The target is an archaeal polymerase nucleotidyl transferase domain-containing protein.

Target sequence: MSYKSELKAAALQRVNEYIDKLVDAGIKPRSVILFGSYAKDSFTEESDIDICVIAENLPEEESARRSLSSHLPHRGVQAISYFPHEFLELLEKLNVMVLEIVEYGLPVIDDSTFAKAKVILERLKSEGVVKPERDGWRVTKP

Starting minibinder sequence: MRDPEEFIEALIAANLPDADEETVEFVYEQLRLLLESGATTDEVFFYARYLARRYRRRLRRRRR

Predicted structure:
Amino acid sequence: MSYKSELKAAALQRVNEYIDKLVDAGIKPRSVILFGSYAKDSFTEESDIDICVIAENLPEEESARRSLSSHLPHRGVQAISYFPHEFLELLEKLNVMVLEIVEYGLPVIDDSTFAKAKVILERLKSEGVVKPERDGWRVTKP
Amino acid sequence: MRDPEEFIEALIAANLPDADEETVEFVYEQLRLLLESGATTDEVFFYARYLARRYRRRLRRRRR
């Protein structure tokens, strides 16, 4: 196994550790999405692991959901979270953070929300409303 | 919040102090798009740090 493959395997193990931490905190994830450099295969040894958590029983305060890894820290993990309906609504509002997660993310767990989001994103792209670019997004209002 | 443009500029200065003008302009547009979509400041902070990490990673890959 290559050194890069070992780093990716270690990253996935750390994601599983974070999932256990979520469950211990009473959060039952419906989707856990790896994104960022590990999903794009552009990571280094120093890269943080970016994950998106979609769950029903997240904190009601939006600030806490968007800074999940500040409230539930784990070494090397940057976590952001959304309610399932919130994630899909923000996608329809062309939220570029959500666009990034859906376009490039790799589901570790998904009950259906990420799959639904993928369908919505394909529609938005086919309509010319959004276009992924190398370092970000181009948004064209309808 | 006082001025959204000043907020975004401050985030860029904090996270990308040495980035060239082209990179700054691109990141500014991305953060502006996010803020205008109704994102909270915490989400904009997350994305600013995310983009900064990406930029630094690419800079290291271009060096020998």

All structures are computed, and whether a substitution improves, reduces or maintains binding is likewise a prediction rather than a measurement.

The model indicates that the first design, with binder substitutions T40P and D42P, leaves the interface about as strong as before. In the loop before helix 3, P40 keeps the threonine's contact with target E62 and also reaches R66. Near the start of that helix, P42 gives up the aspartate's hydrogen bond to target S63 but lies against S63 and R66. The added packing may offset the lost bond. The starting sequence remains the working design.

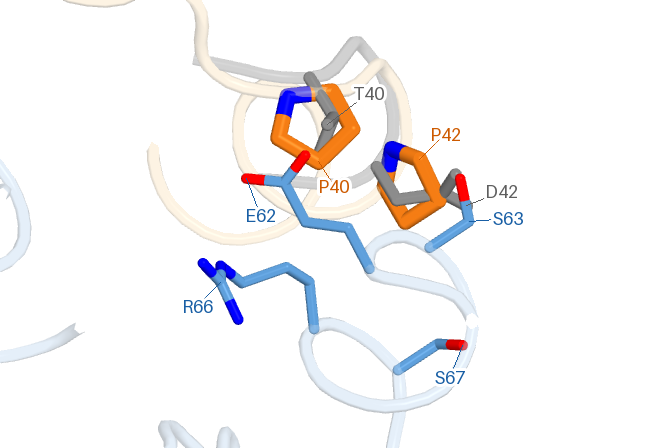
T40P and D42P beside target E62, S63, R66 and S67, with old side chains in gray, new ones in orange and target residues in blue. In every panel, a dashed line is a polar contact in that particular model; the text follows the consensus of the predictions, so the two can differ.

Per the model, combining F26L, L33R and Y50R probably impairs recognition severely. In the working design, F26 and L33 of helix 2 rest on target D135/G136 and V96/V139, respectively. Y50 of helix 3 covers target F35, G36 and D50 and hydrogen-bonds to E100. The new design has no reliable placement, though charged arginines plausibly fit poorly on these partly nonpolar surfaces.

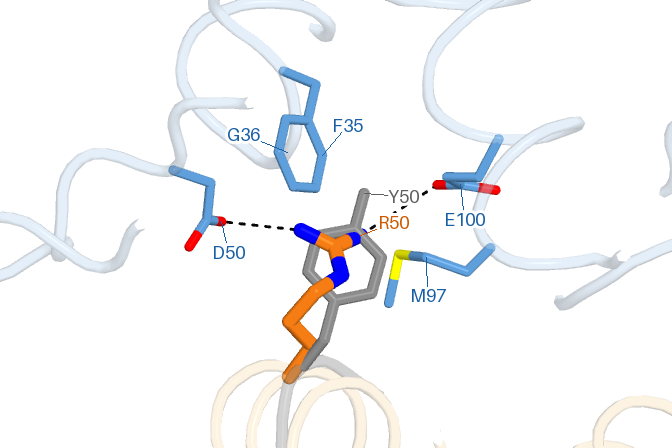
Y50R with target F35, G36, D50, M97 and E100.

The A39S/D42N variant is predicted to bind much less strongly. Loop residue A39 only grazes target N95, whereas S39 hydrogen-bonds to it. N42 replaces the aspartate's bond to target S63 with bonds to the S63 backbone and to S67. These contacts look favorable and do not explain the decline, so the design is set aside despite its new hydrogen bonds.

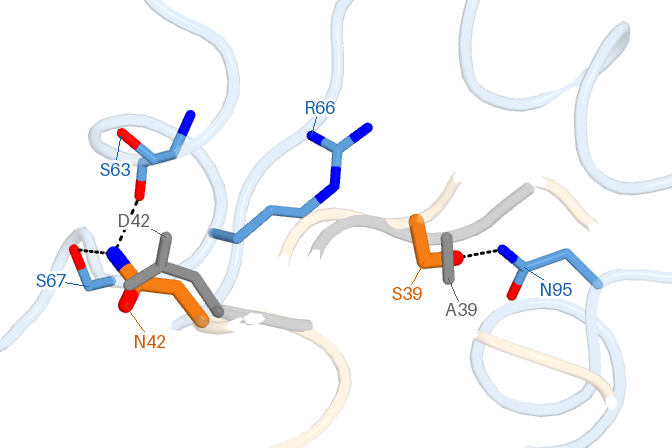
A39S and D42N near target S63, R66, S67 and N95.

The model suggests that L34A with R53V greatly weakens the interface. L34, on helix 2, sits against target N95 and V96, while R53, on helix 3, forms a salt bridge with target D50. Alanine offers less nonpolar surface and valine cannot pair with a carboxylate. Either loss could matter, but the complex is too uncertain to distinguish them.

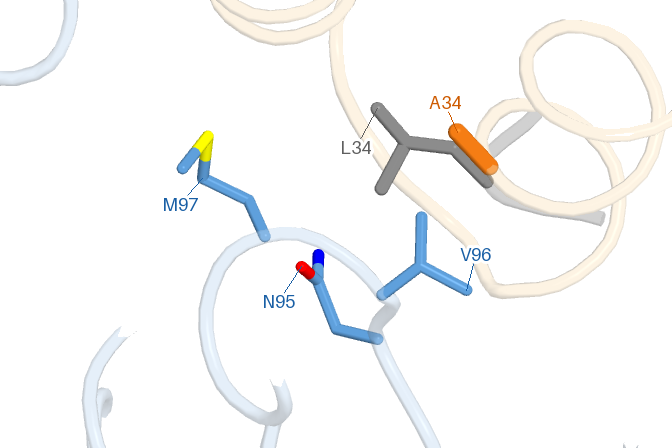
L34A next to target N95, V96 and M97.

In the calculation, R53K with R58M probably impairs recognition. K53 remains positive but pairs with target D48 instead of D50. Farther along helix 3, M58 merely rests on target D135, where arginine makes a salt bridge, and the hydrogen bond to the R134 backbone disappears. The design also removes a like-charge approach to R134, but that relief apparently does not cover the losses.

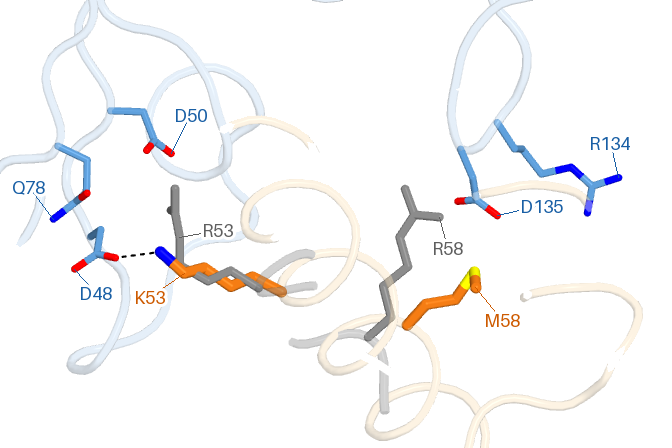
R53K and R58M with target D48, D50, Q78, R134 and D135.

The L33F/R54N variant is expected to bind about as strongly as the working design. F33 retains contact with target V139 but not V96. On helix 3, N54 only brushes target K40 and D135, losing the arginine's salt bridge to E100 and hydrogen bond to the D135 backbone. It also ends a likely repulsion from K40, which may compensate. Neither substitution is adopted.

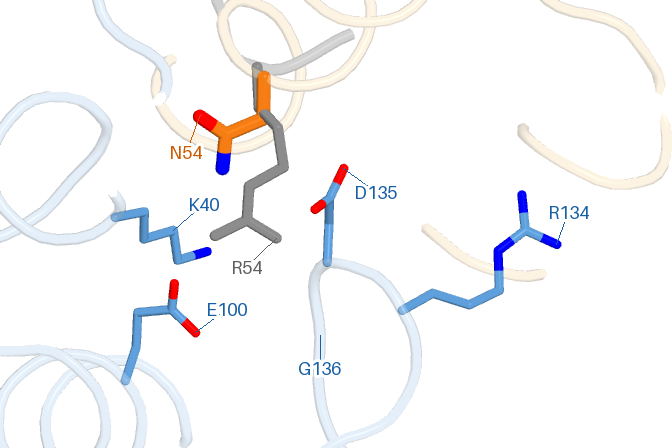
R54N among target K40, E100, R134, D135 and G136.

The model indicates that E43Q with R53E weakens the interface sharply. E43, early in helix 3, forms a salt bridge with target R66 and hydrogen bonds with Y82 and N95. Glutamine removes its charge, while E53 would put an acid where arginine pairs with target D50. No dependable binding geometry emerges, so disrupted charge pairing is only an inferred cause.

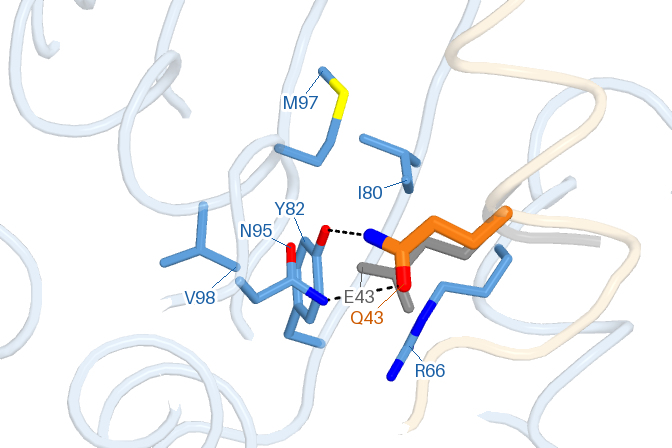
E43Q near target R66, I80, Y82, N95 and M97.

Per the model, a design carrying L33P, R58H and R61L probably recognizes the target far less well. P33 loses the leucine's contacts with target V96 and V139, and proline may also distort helix 2. H58 lies against target R134 without the salt bridge to D135. Near the end of helix 3, L61 loses the arginine's hydrogen bond to the target S42 backbone and finds no stable partner. These losses cannot be weighed separately.

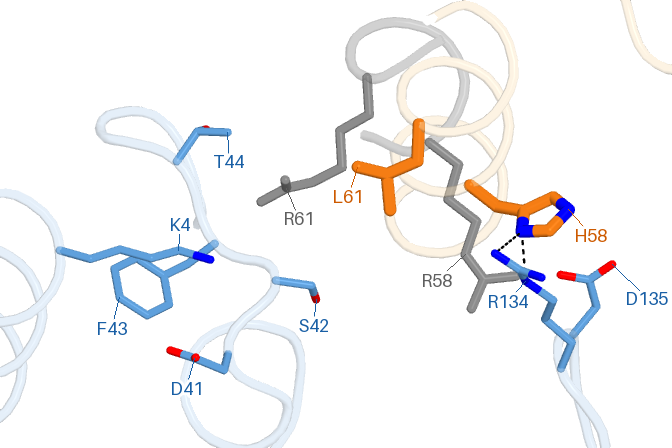
R58H and R61L with target K4, S42, R134 and D135.

The F26L/E43Q/F46L variant is predicted to bind far less strongly. L26 keeps target D135 but loses G136. Q43 preserves the hydrogen bonds to target Y82 and N95 without the R66 salt bridge. On helix 3, F46 nestles among target F35, Q78, I80 and M97, whereas L46 leaves this largely hydrophobic patch for R66. The vacated patch and lost charge pair are both plausible contributors.

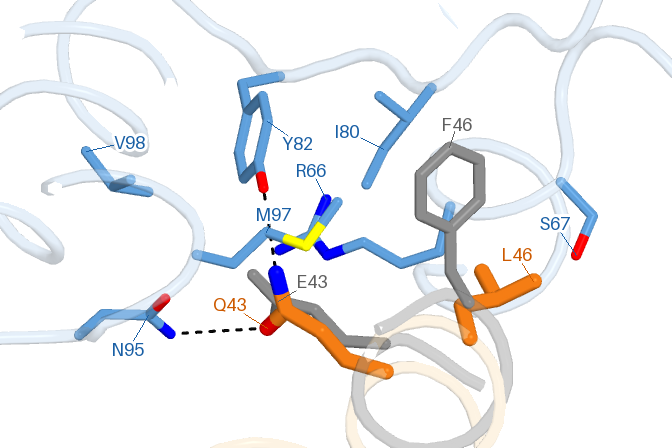
E43Q and F46L beside target R66, S67, I80, Y82, N95 and M97.

The model suggests that Q30R with F46K severely weakens the interface. Q30, on helix 2, contacts target G136 and W137 and hydrogen-bonds to the W137 backbone. In the new design the binder sits differently, and neither R30 nor K46 holds a consistent target contact. Lysine is probably a poor match for the nonpolar surface that F46 covers, although its effect is not isolated.

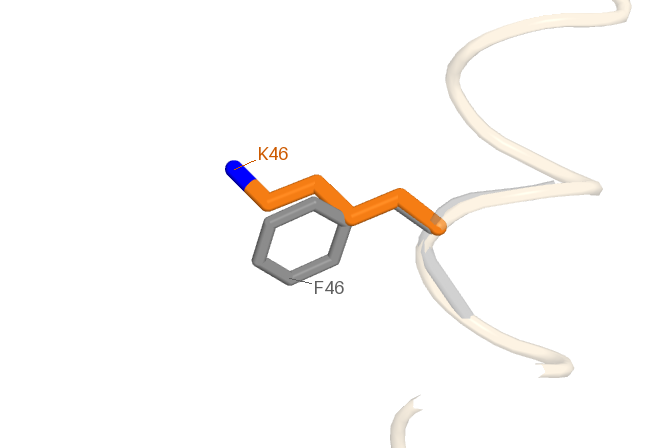
F46K, with the previous binder overlaid on the new placement and no target residue near enough to draw.

In the calculation, Q30L with L34V probably impairs recognition to a large degree. Leucine lacks the side-chain amide of Q30, which bonds to the target W137 backbone. Valine is shorter than L34 and less favorable in a helix, and may not reach target N95 and V96. The model cannot place this design with confidence, leaving both explanations tentative.

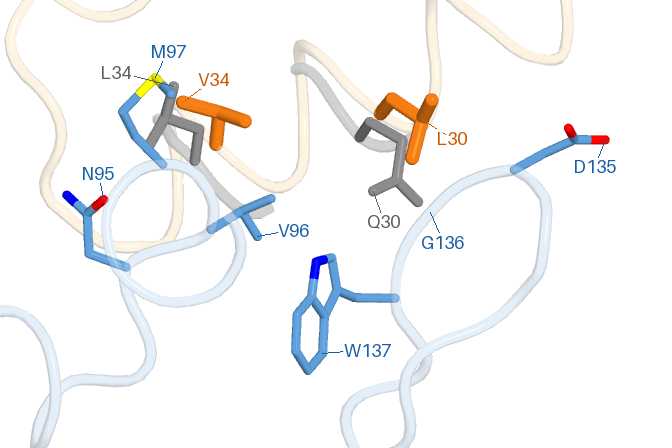
Q30L and L34V with target N95, V96, G136 and W137.

The D42S/Y50K/R57H variant is expected to bind much less strongly. All three positions lie on helix 3, where D42 bonds to target S63, Y50 spans F35 to E100, and R57 leans on target S37. The new contacts cannot be reliably determined. Lysine could in principle pair with the nearby target acids, but it cannot reproduce the broad face of the tyrosine ring.

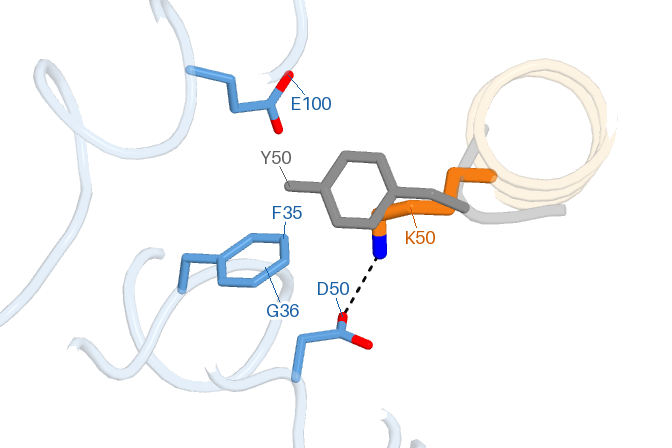
Y50K near target F35, G36, D50 and E100.

The model indicates that T40P, T41P and L51M together strengthen the interface. P40 again adds target R66 to its E62 contact. Position 41, at the start of helix 3, has no persistent target contact as either residue, and position 51 only skims target D135 before and after. The contacts explain little, since P40 also appears in the neutral first design. The prolines may stiffen the entry into the helix, but this is an inference. All three substitutions enter the working design.

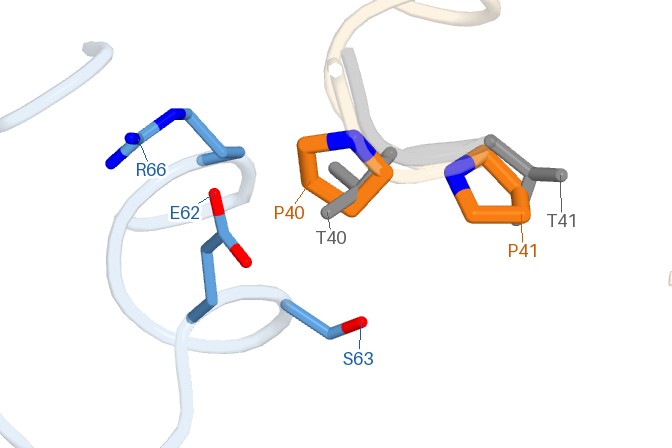
T40P and T41P beside target E62, S63 and R66.

Per the model, adding F46R, Y50Q and R57M probably impairs recognition heavily. R46 abandons the hydrophobic patch and only grazes target R66 and S67. Q50 makes marginal contact with target M97 in place of the tyrosine's packing and hydrogen bond, and M57 loses target S37. Binder E43 also loses its bond to target Y82, suggesting that helix 3 is loosened along its length.

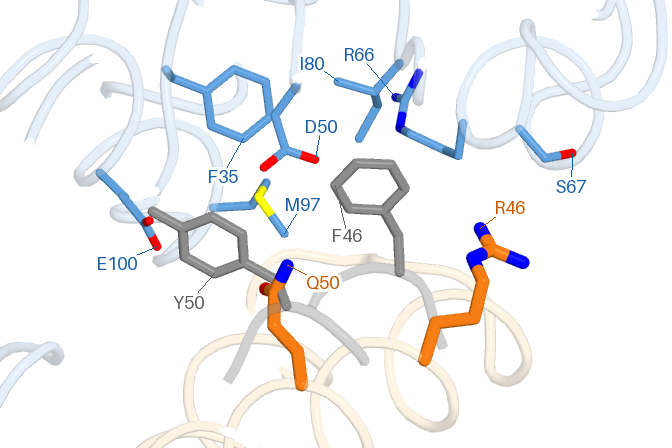
F46R and Y50Q with target F35, D50, R66, S67, I80, M97 and E100.

The L33I/Y50Q variant is predicted to bind less strongly than the working design. I33 makes no lasting contact with the target. Q50 still touches target F35 and hydrogen-bonds to D50, but gives up G36 and E100. Elsewhere, the bond from binder E43 to target N95 is lost. Glutamine thus appears to replace only part of the tyrosine's role, although I33 may share responsibility.

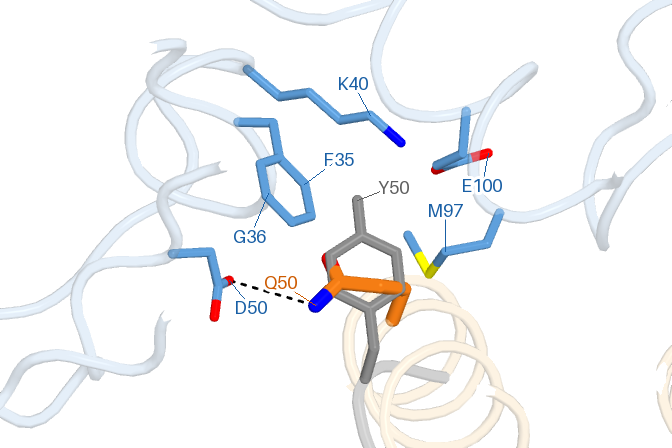
Y50Q among target F35, G36, K40, D50, M97 and E100.

The model suggests that E43M, Y50H and R58A together greatly weaken the interface. Methionine and alanine cannot maintain the salt bridges from E43 to target R66 and from R58 to target D135. Histidine is aromatic but has less reach than Y50, which bonds to target E100. The design yields no trustworthy complex, so the substitutions cannot be ranked.

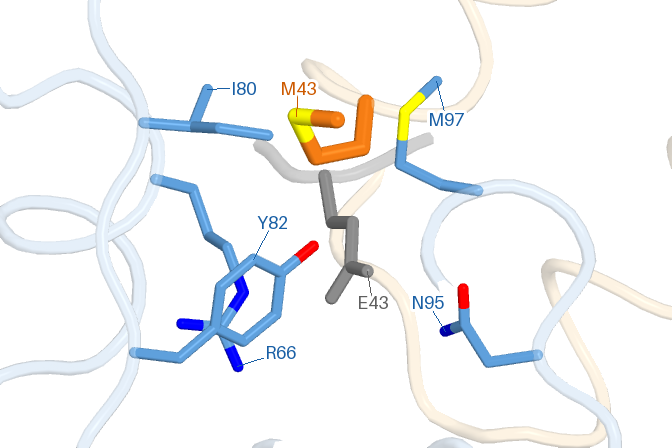
E43M near target R66, I80, Y82, N95 and M97.

In the calculation, Y50N with R53N probably reduces recognition drastically. Of the tyrosine's partners, N50 keeps only target F35, while N53 loses the salt bridge to target D50 and makes no regular contact. Binder L33 and S37 also release target V96 and N95. The short, neutral amides seem unable to engage the acidic surface that the longer side chains reach.

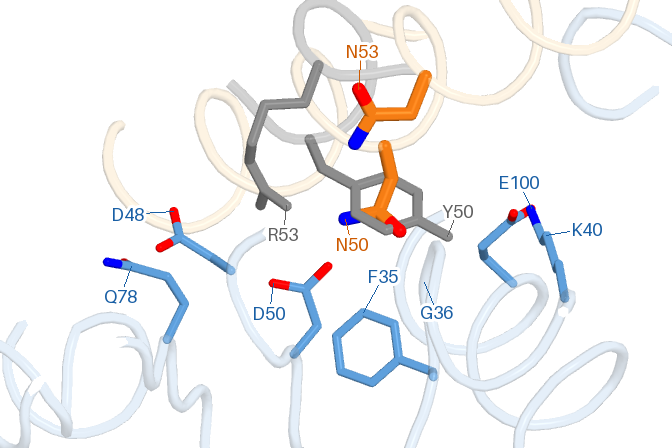
Y50N and R53N with target F35, G36, D48, D50 and E100.

The F46R/R57W variant is expected to bind far less strongly. Here R46 forms a salt bridge with target D50, bonds to the Q78 and A79 backbone, and touches M97, but loses F35 and I80. W57 rests on target S42 instead of S37, and binder D42 loses its bond to target S63. The new polar contacts apparently do not replace the phenylalanine's packing, though W57 may also contribute.

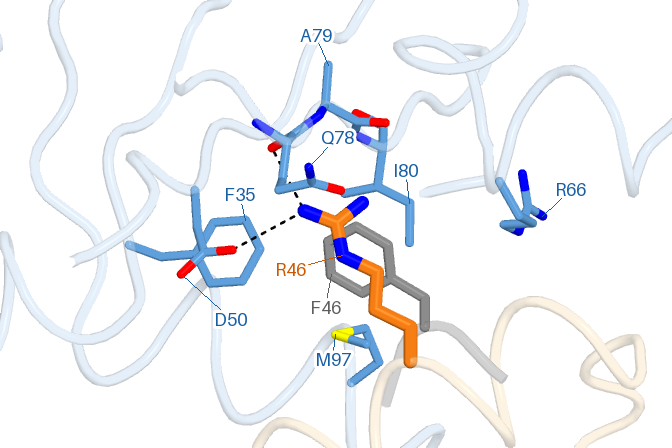
F46R beside target F35, D50, R66, Q78, A79, I80 and M97.

The model indicates that F26Q with Q30N strengthens the interface. Q26 stays against target D135 and trades the phenylalanine's G136 contact for a hydrogen bond to the D135 backbone. N30 preserves the bond to the target W137 backbone and touches V96 instead of G136. Binder D20 and E22 now form salt bridges with target R134, and T23 hydrogen-bonds to it. This polar network may outweigh the packing lost by binder L33, S37 and E43 on target V96, N95 and Y82. Both substitutions are carried forward, with neither tested alone.

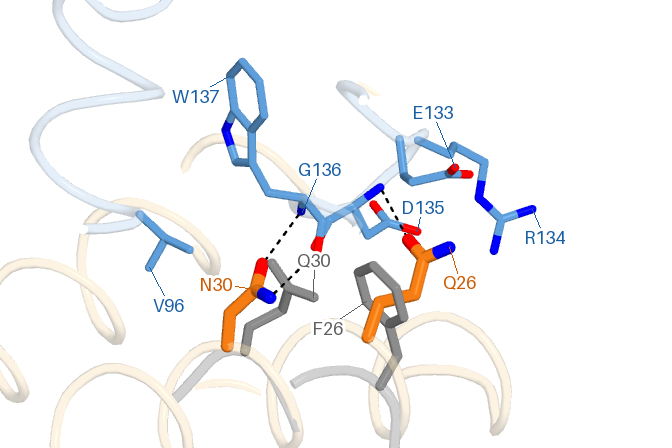
F26Q and Q30N with target V96, E133, R134, D135, G136 and W137.

The best design overall combines F26Q, Q30N, T40P, T41P and L51M. It is predicted to bind much more strongly than the starting sequence, and its interface is modelled with confidence.

Final sequence: MRDPEEFIEALIAANLPDADEETVEQVYENLRLLLESGAPPDEVFFYARYMARRYRRRLRRRRR

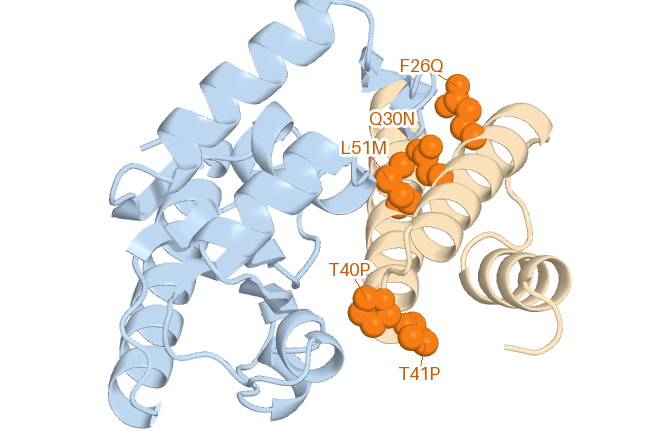
The final complex, with the target in pale blue, the binder in pale orange and side chains that differ from the start as orange spheres.

The predictions favor an aromatic center on binder helix 3, with F46 against target F35, I80 and M97, Y47 against V96 and M97, and Y50 covering F35 and G36 while bonding to E100. Around it they favor complementary charges: E43 for target R66, R53 for target D50 and R58 for target D135. Every design that replaces F46, Y50, E43, R53 or R58 is predicted to bind less well, although always with other substitutions present.

On helix 2, the favored arrangement has amides at 26 and 30 bonding to the target backbone at D135 and W137, acids at 20 and 22 facing target R134, and nonpolar side chains at 33 and 34 against target V139 and V96. Prolines at 40 and 41 are favored in combination with M51, and positions 33 and 54 tolerate at least the L33F/R54N pair. The predictions argue against smaller or charged replacements for F46 and Y50, against removing or reversing the charges at 43, 53 and 58, against shortening L34, and against assuming that extra hydrogen bonds alone improve a design.